# Nanobody mutations against an FKBP-type peptidyl-prolyl cis-trans isomerase

The target is an FKBP-type peptidyl-prolyl cis-trans isomerase from Chitinophagaceae.

Target sequence: MKKTLFVLLAGALVLSSCLKNNSTPACTDQKPEVEEASMLTFALTQGMTPTKDTLGILFQILQPGTTPLVSNTLDTVNIKYEGKLMSGSSFDKSDSTAAILVGQFVYGFQASLAKIGQGGRVKVVIPSYIAYGCQGSGPIPANSPVYFDITILKLGKKR

Starting nanobody, numbered sequentially: DVQLVESGGGSVQAGGSLRLSCAASGRISSDYIMAWFRQAPGKEREFVVAIYVGYGTTSYADSVKGRFTISVDNAKDTVYLQMNSLKPEDTAVYYCAAFDLSRSPTEQYGYWGLGTQVTVSS

Here is the predicted structure of the unmutated complex.
């Protein structure tokens, strides 16, 4: 288990561990509208000409890749990516991963992967409620939108 | 819908100045982010500057910090880009963009002008 990949894993697995009566202070996720100005400003500084989807993800498809697209949580991807906070700080990066189940990513990352196919590249800014939420995760503070530059190197159907 | 018309482009010698204007056909409200982008021939469009109109907070590309200044005249619904100490590498088509943060995701998110040419000769 590498520290780098831990940040990309869905928080649901971590929350399942916390259900053993180890309490975390209650928190409330922010509405994406509260984060949008910061997200858009950062996207623009990254040279994006973004579109907004219905989840509030700001995105730009640089390469669409080939069909089929990511469509199932049991699909696997080998990816190149870099993640940044709105401050510009890089919190995670990989030039190539092993195969990862799509369902292991936070929901906003899954939605981002579904925009492209194998060989595709997308830049996204993901609002916190579908990323790491009001809890945060490791180097990612509470209520933090996150930027990702994602390339799908290989898309695998479930076995 | 907002239409954006850039003006003020032209040719200038290195070290000179130009002031670009971006006139909006509609009201530029406090919920807007206004930006300038530029594109040189054979290059990708690149970020120059953005301003969050309601708060006046600005973000500049490193290549233009200290030389370029964005401002907004709300009474005229116009955004300006003052470009000083111009260099040949500033030669590009300059585009104004507006992003309305109050719009729903199914509406047009960003509005772009057609651009104005800036040419800086050695």
């Amino acid at each position: 288990m590498k520290k780098t990949l831990f940040v990309l894993l869905a928080g649901a697995l971590v929350l399942s561990s916390c259900l053993k009566n180890n309490s975390t202070p209650a928190c409330t996720d922010q509405k994406p509208e509260v984060e949008e100005a910061s997200m858009l400003t950062f996207a623009l500084t990254q040279g994006m000409t973004p579109t907004k989807d219905t989840l509030g993800i700001l995105f730009q498809i640089l390469q669409p890749g080939t069909t089929p697209l990511v469509s199932n949580t049991l699909d696997t991807v080998n990816i190149k990516y870099e993640g940044k906070l709105m401050s510009g700080s890089s919190f995670d990066k990989s030039d190539s991963t092993a195969a990862i189940l799509v369902g292991q990513f936070v929901y906003g990352f899954q939605a981002s992967l579904a925009k492209i196919g194998q060989g595709g590249r997308v830049k996204v800014v993901i609002p916190s409620y579908i990323a790491y939420g009001c809890q945060g995760s490791g180097p990612i503070p509470a209520n933090s939108p996150v930027y990702f530059d994602i390339t799908i190197l290989k898309l695998g159907k479930k076995r | 819908d907002v239409q954006l018309v850039e003006s003020g482009g032209g040719s200038v010698q290195a070290g000179g100045s130009l002031r670009l204007s971006c006139a909006a056909s509609g009201r530029i409200s406090s919920d807007y982010i206004m930006a300038w982008f530029r594109q040189a021939p054979g290059k990708e469009r690149e970020f120059v500057v953005a301003i969050y109109v309601g708060y006046g907070t600005t973000s500049y590309a490193d290549s233009v910090k200290g030389r370029f200044t964005i401002s907004v005249d709300n009474a005229k619904d116009t955004v300006y880009l003052q470009m000083n100490s111009l260099k040949p590498e500033d030669t590009a088509v300059y585009y104004c963009a507006a992003f309305d943060l109050s719009r729903s995701p199914t509406e047009q998110y960003g509005y772009w002008g057609l651009g104005t040419q800036v040419t800086v000769s050695s």

Every structure and outcome here is a computational prediction, and none comes from an assay.

## S59N+Y109L

The binder's CDR2 Ser59 grazes target Thr41 and Thr45, while its CDR3 Tyr109 hydrogen-bonds to Glu36 and lies against Glu36, Leu40, Lys52 and Leu58. This mutant ranks far lower than the starting design, which remains the reference. Asn59 contacts Thr41, Leu109 keeps only Lys52, and binder Phe99 loses Pro50. Losing the tyrosine's reach may hurt in this background, though Asn59 could also be responsible.

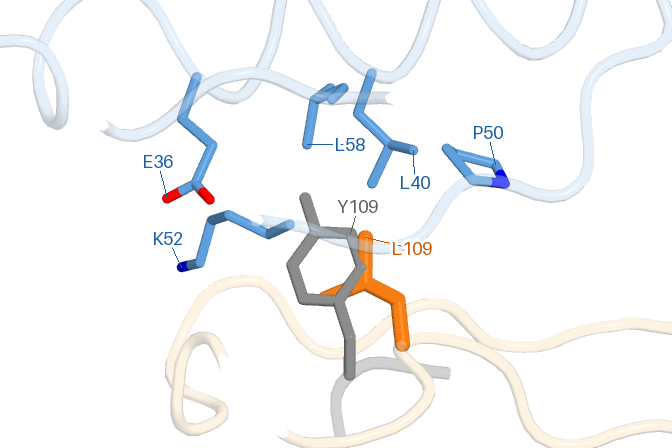
Y109L near target Glu36, Leu40 and Lys52, with the old side chain gray, the new one orange and target residues blue. The close-ups each come from a single predicted structure, whose polar contacts are dashed; the discussion ignores those that don't recur across predictions.

## Y52K+S59G

Both mutations are in CDR2, where Tyr52 rests on target Ala37 and Ser59 skims Thr41 and Thr45. Computed binding goes down sharply. No reliable complex emerges; lysine may cover the small, nonpolar alanine poorly, but the two effects cannot be separated.

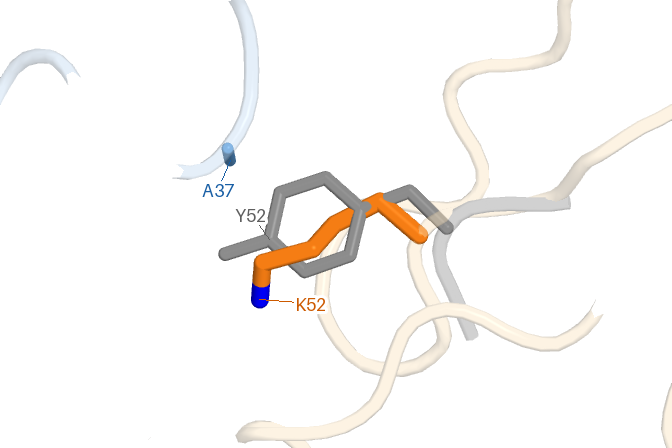
Y52K beside target Ala37.

## Y52V+Y109R

Tyr52 covers target Ala37, and Tyr109 spans Glu36, Leu40, Lys52 and Leu58. The mutant is much less likely to bind, by the model. Its placement is uncertain. Valine may be too short, and arginine could pair with Glu36 but would also bring positive charge near Lys52.

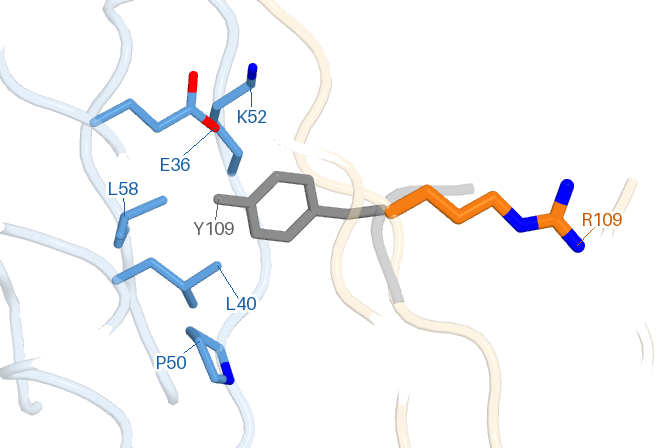
Y109R overlaid on the reference pose near target Glu36, Leu40 and Lys52.

## F99L

Phe99 in CDR3 sits against target Leu40, Leu44 and Pro50. Leucine here is far inferior by the score. The model cannot settle on a binding mode, suggesting that this nonpolar patch needs a broad ring as well as hydrophobicity.

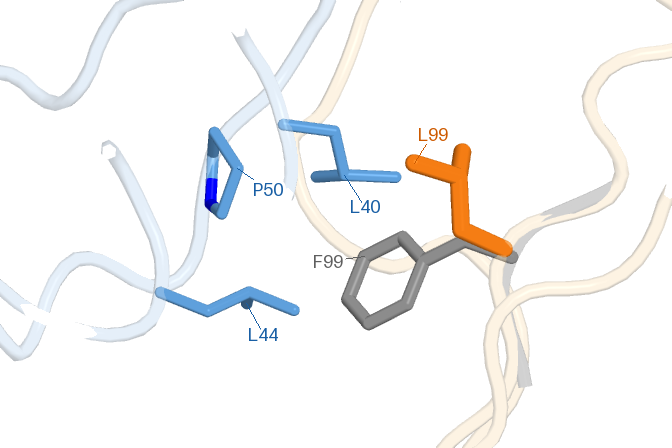
F99L overlaid on the reference pose beside target Leu40, Leu44 and Pro50.

## L101K

CDR3 Leu101 touches Glu36 and Ala37 on the target's helix. The mutation is expected to reduce affinity greatly. No dependable pose results, so any attraction to Glu36 apparently fails to compensate for putting a long, charged side chain against the helix.

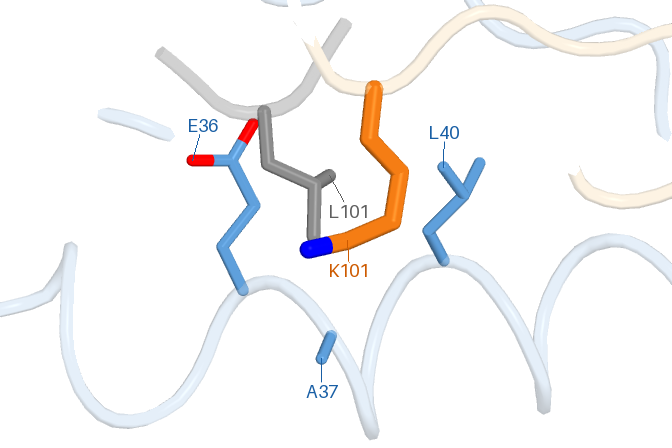
L101K near target Glu36, Ala37 and Leu40.

## L101W

The same leucine, next to target Glu36 and Ala37, now becomes tryptophan. This mutant ranks far below the reference. Its docking is also uncertain, and with both larger residues faring poorly, space is probably limited.

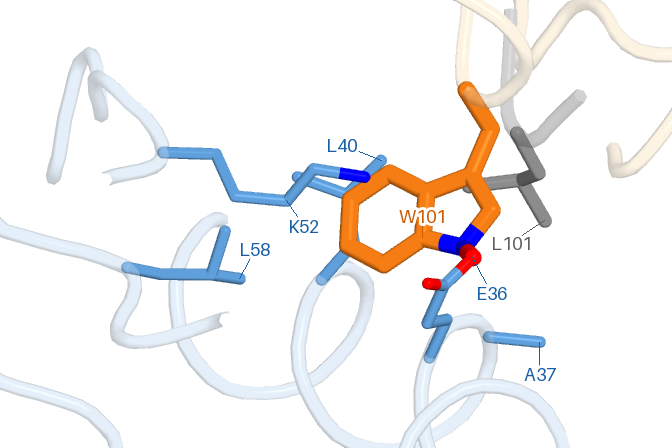
L101W among target Glu36, Ala37, Leu40, Lys52 and Leu58.

## P105V

Pro105 in CDR3 leans on target Lys52 and Thr54. Computed binding goes up, and the mutant becomes the reference. Val105 makes no consistent target contact, so contacts do not explain the gain. Removing proline's backbone constraint may let the loop settle more comfortably.

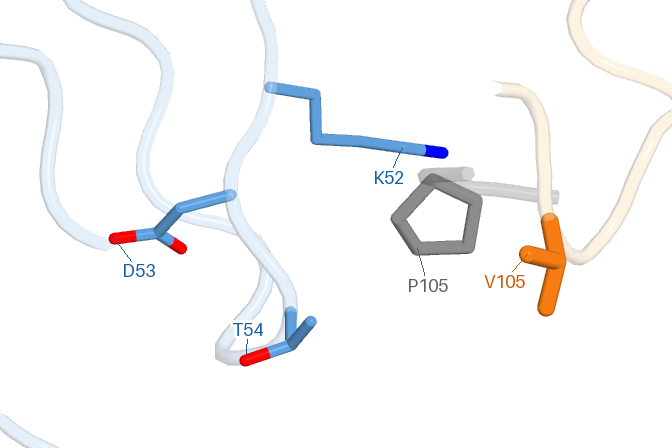
P105V near target Lys52, Asp53 and Thr54.

## E107G

Glu107, also in CDR3, has no lasting contact with the target. The mutant ranks about level with the reference and is not kept. Gly107 forms a main-chain hydrogen bond with the backbone of target Lys52, and binder Thr106 reaches Asp53 and Thr54. Glycine's added flexibility may carry a cost that offsets these contacts.

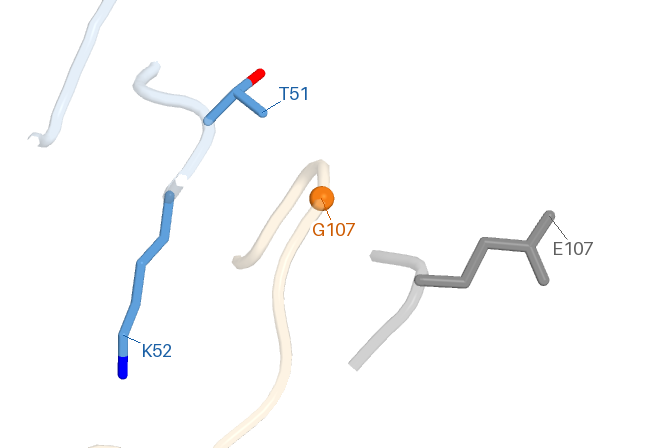
E107G near target Thr51 and Lys52, with the old binder overlaid on the new pose.

## S59D+F99R

Ser59 lies at the edge of target Thr41 and Thr45, and Phe99 covers Leu40, Leu44 and Pro50. This pair is far inferior by the score. The complex is poorly defined. Arginine's charge against the leucines is a plausible cause, although Asp59 may contribute.

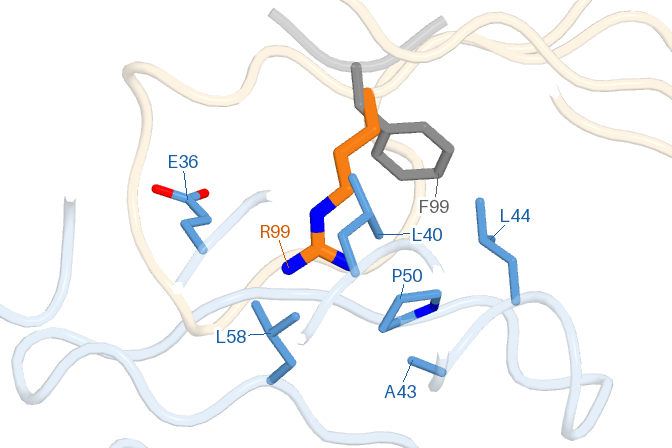
F99R overlaid on the reference pose near target Leu40, Leu44 and Pro50.

## F99M+Y109S

Phe99 occupies that same nonpolar patch, while Tyr109 hydrogen-bonds to target Glu36 and also touches Leu40, Thr51, Lys52 and Leu58. Computed binding drops steeply. The model finds no convincing arrangement, perhaps because both rings covering Leu40 disappear together.

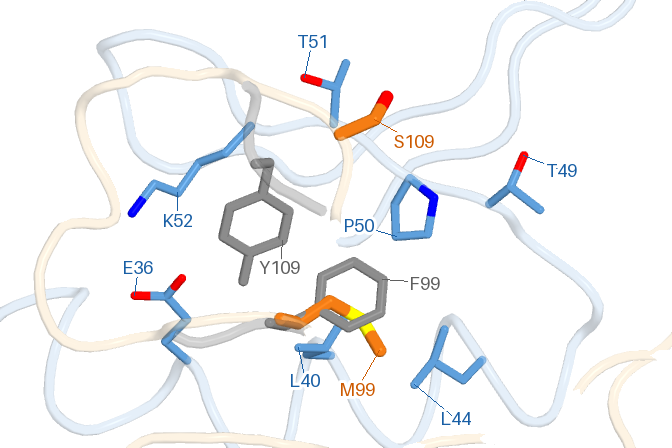
F99M+Y109S overlaid on the reference pose near target Glu36, Leu40, Leu44 and Lys52.

## E107G+Y109L

Glu107 makes no regular target contact, whereas Tyr109 has its Glu36 hydrogen bond and broad packing surface. Together the mutations are expected to enhance affinity, and both join Val105 in the reference.

Gly107 and Leu109 form backbone-to-backbone hydrogen bonds with target Lys52 and Pro50, respectively, and the leucine side chain lies against both. Binder Gln108 hydrogen-bonds to the backbone of Thr49 and Pro50, and Thr106 meets Thr54, while Ile33 loses Ala37. CDR3 appears to trade the tyrosine's contacts for backbone pairing. E107G alone was neutral, and Y109L fared poorly alongside Asn59, Pro105 and Glu107, so the benefit probably depends on the combination.

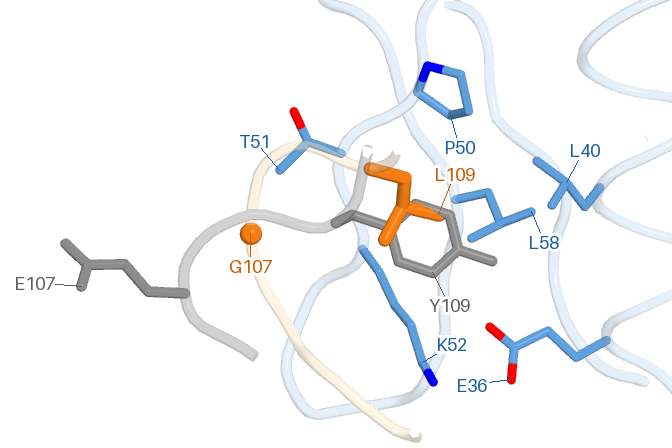
E107G+Y109L near target Glu36, Pro50, Thr51 and Lys52.

## I33F

Ile33 in CDR1 contacts target Leu40. With phenylalanine, the binder is much less likely to bind, by the model. Phe33 touches Ala37, Leu40 and Thr41, and binder Leu101 gains Leu40. The added contacts do not explain the drop, though the ring may crowd the helix.

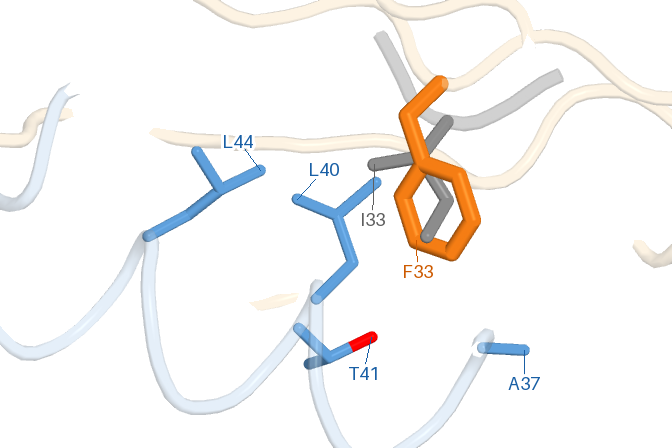
I33F against target Ala37, Leu40, Thr41 and Leu44.

## Q108L+L109S

Gln108 hydrogen-bonds to target Thr51 and the backbone of Thr49 and Pro50. Leu109 pairs with Pro50's backbone and rests against Pro50 and Lys52. The mutant ranks far lower. No trustworthy pose remains. Leucine's side chain cannot hydrogen-bond and serine offers little nonpolar surface, so either could loosen the loop.

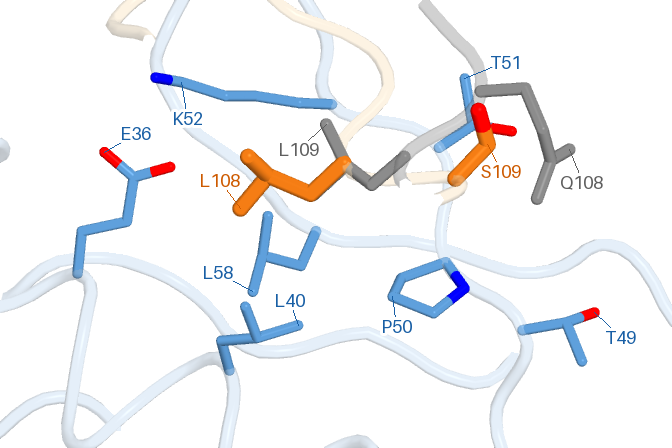
Q108L+L109S overlaid on the reference pose near target Thr49, Pro50, Thr51 and Lys52.

## F99Y

Phe99 now contacts target Leu40 and Leu44. Computed binding is essentially unchanged with tyrosine, and the reference keeps phenylalanine. Tyr99 holds both leucines, while binder Ile33 regains Ala37 and Phe37 loses Gly47. Given the earlier substitutions here, the aromatic ring seems to be what matters.

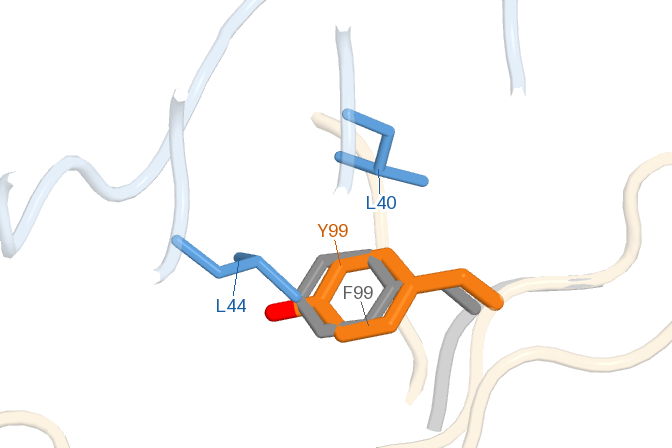
F99Y beside target Leu40 and Leu44.

## V105S+G107S

Val105 only brushes target Lys52, and Gly107 hydrogen-bonds to its backbone. The double serine mutant is far inferior by the score. Both serines touch the target only lightly, and the backbone bond at 107 disappears. Also lost are the Gln108 bond and Leu109 packing with Pro50, and the Phe37 contact with Gly47. A side chain at 107 may obstruct close pairing, though Ser105 could share the blame.

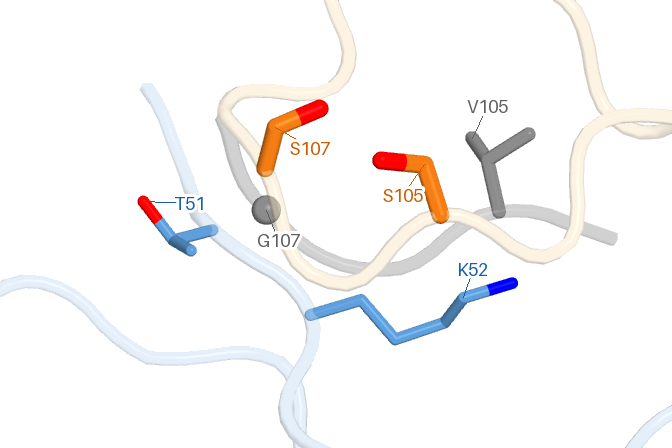
V105S+G107S near target Thr51 and Lys52.

## A50V+L101V

Ala50 in CDR2 makes marginal contact with target Leu44, and Leu101 sits on Ala37. The mutant is more likely to bind, by the model, and becomes the reference. Val50 meets Thr41, Val101 keeps Ala37, and binder Ile33 recovers Ala37. Adding bulk at 50 while trimming it at 101 may seat the helix better, but neither mutation is tested alone.

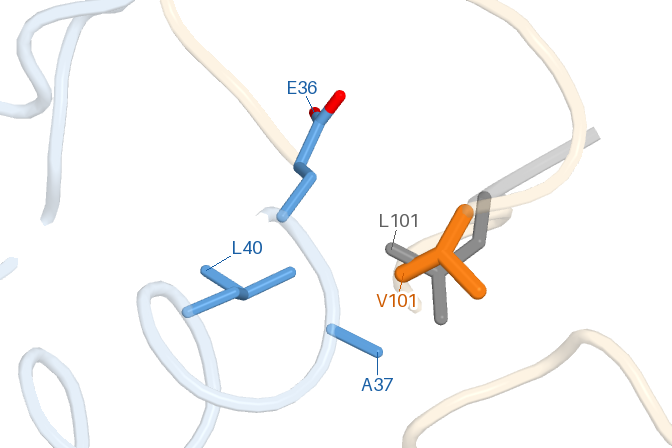
L101V near target Glu36, Ala37 and Leu40.

## G107D

Gly107 pairs with the backbone of target Lys52. Aspartate is expected to reduce affinity substantially, so glycine stays. Asp107 merely grazes Thr51 and Lys52. The binder also loses the hydrogen bonds from Ser104 to Lys52 and from Gln108 to Thr49, plus the Thr106 contact with Thr54. Glutamate, serine and aspartate all lack the backbone bond, suggesting that it requires glycine's size or flexibility.

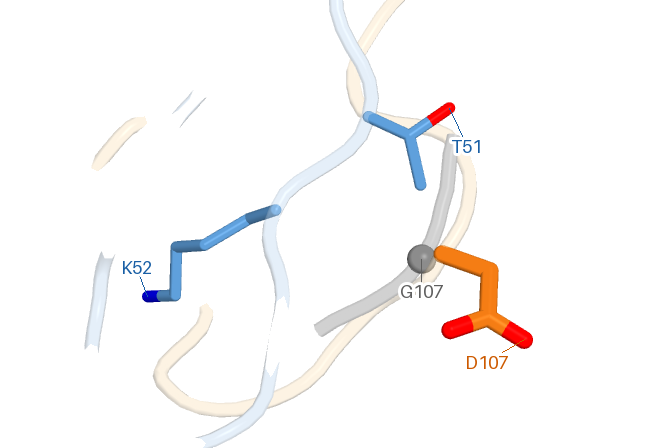
G107D near target Thr51 and Lys52.

## The resulting design

The best design carries A50V+L101V+P105V+E107G+Y109L. It ranks far higher than the start, and its interface is predicted with confidence.

Final sequence: DVQLVESGGGSVQAGGSLRLSCAASGRISSDYIMAWFRQAPGKEREFVVVIYVGYGTTSYADSVKGRFTISVDNAKDTVYLQMNSLKPEDTAVYYCAAFDVSRSVTGQLGYWGLGTQVTVSS

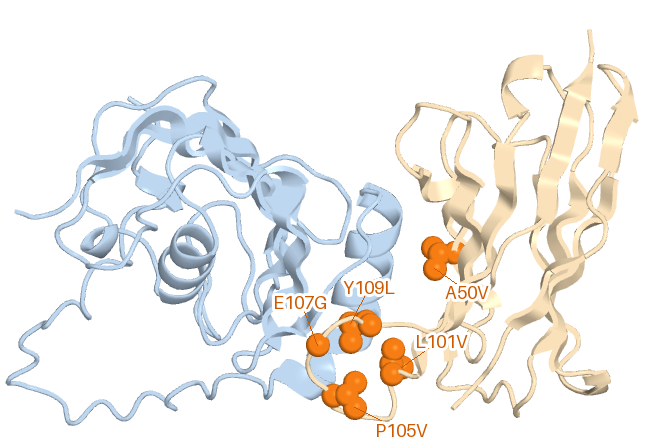
The final complex, with the target pale blue, the binder pale orange and the changed side chains as orange spheres.

## What this target wants from a binder

The predictions favor a closely fitted, largely nonpolar surface over the target's helix. Binder position 99 prefers an aromatic ring, phenylalanine or tyrosine, against Leu40 and Leu44. Compact aliphatic residues suit 33, 50 and 101 near Ala37, Leu40 and Thr41. Tyr52 also covers Ala37, although its replacements were only tried in pairs. The unmutated framework residues Phe37 and Phe47 contact Leu44, and Trp112 meets Thr49.

Along target Thr49 to Thr54, the predictions favor hydrogen bonding from CDR3, largely to the backbone. That means glycine at 107, a polar glutamine at 108 and, in that setting, leucine at 109 against Pro50 and Lys52. Ser104 and Thr106 add contacts with Lys52 and Thr54, and valine is preferred to proline at 105.

The model argues against nonaromatic residues at 99, extra bulk at 33 or 101, lysine at 101, and any of the tested side chains at 107 once the loop is paired. Extra contacts alone do not reliably raise predicted affinity, and neighboring CDR3 mutations are best judged together.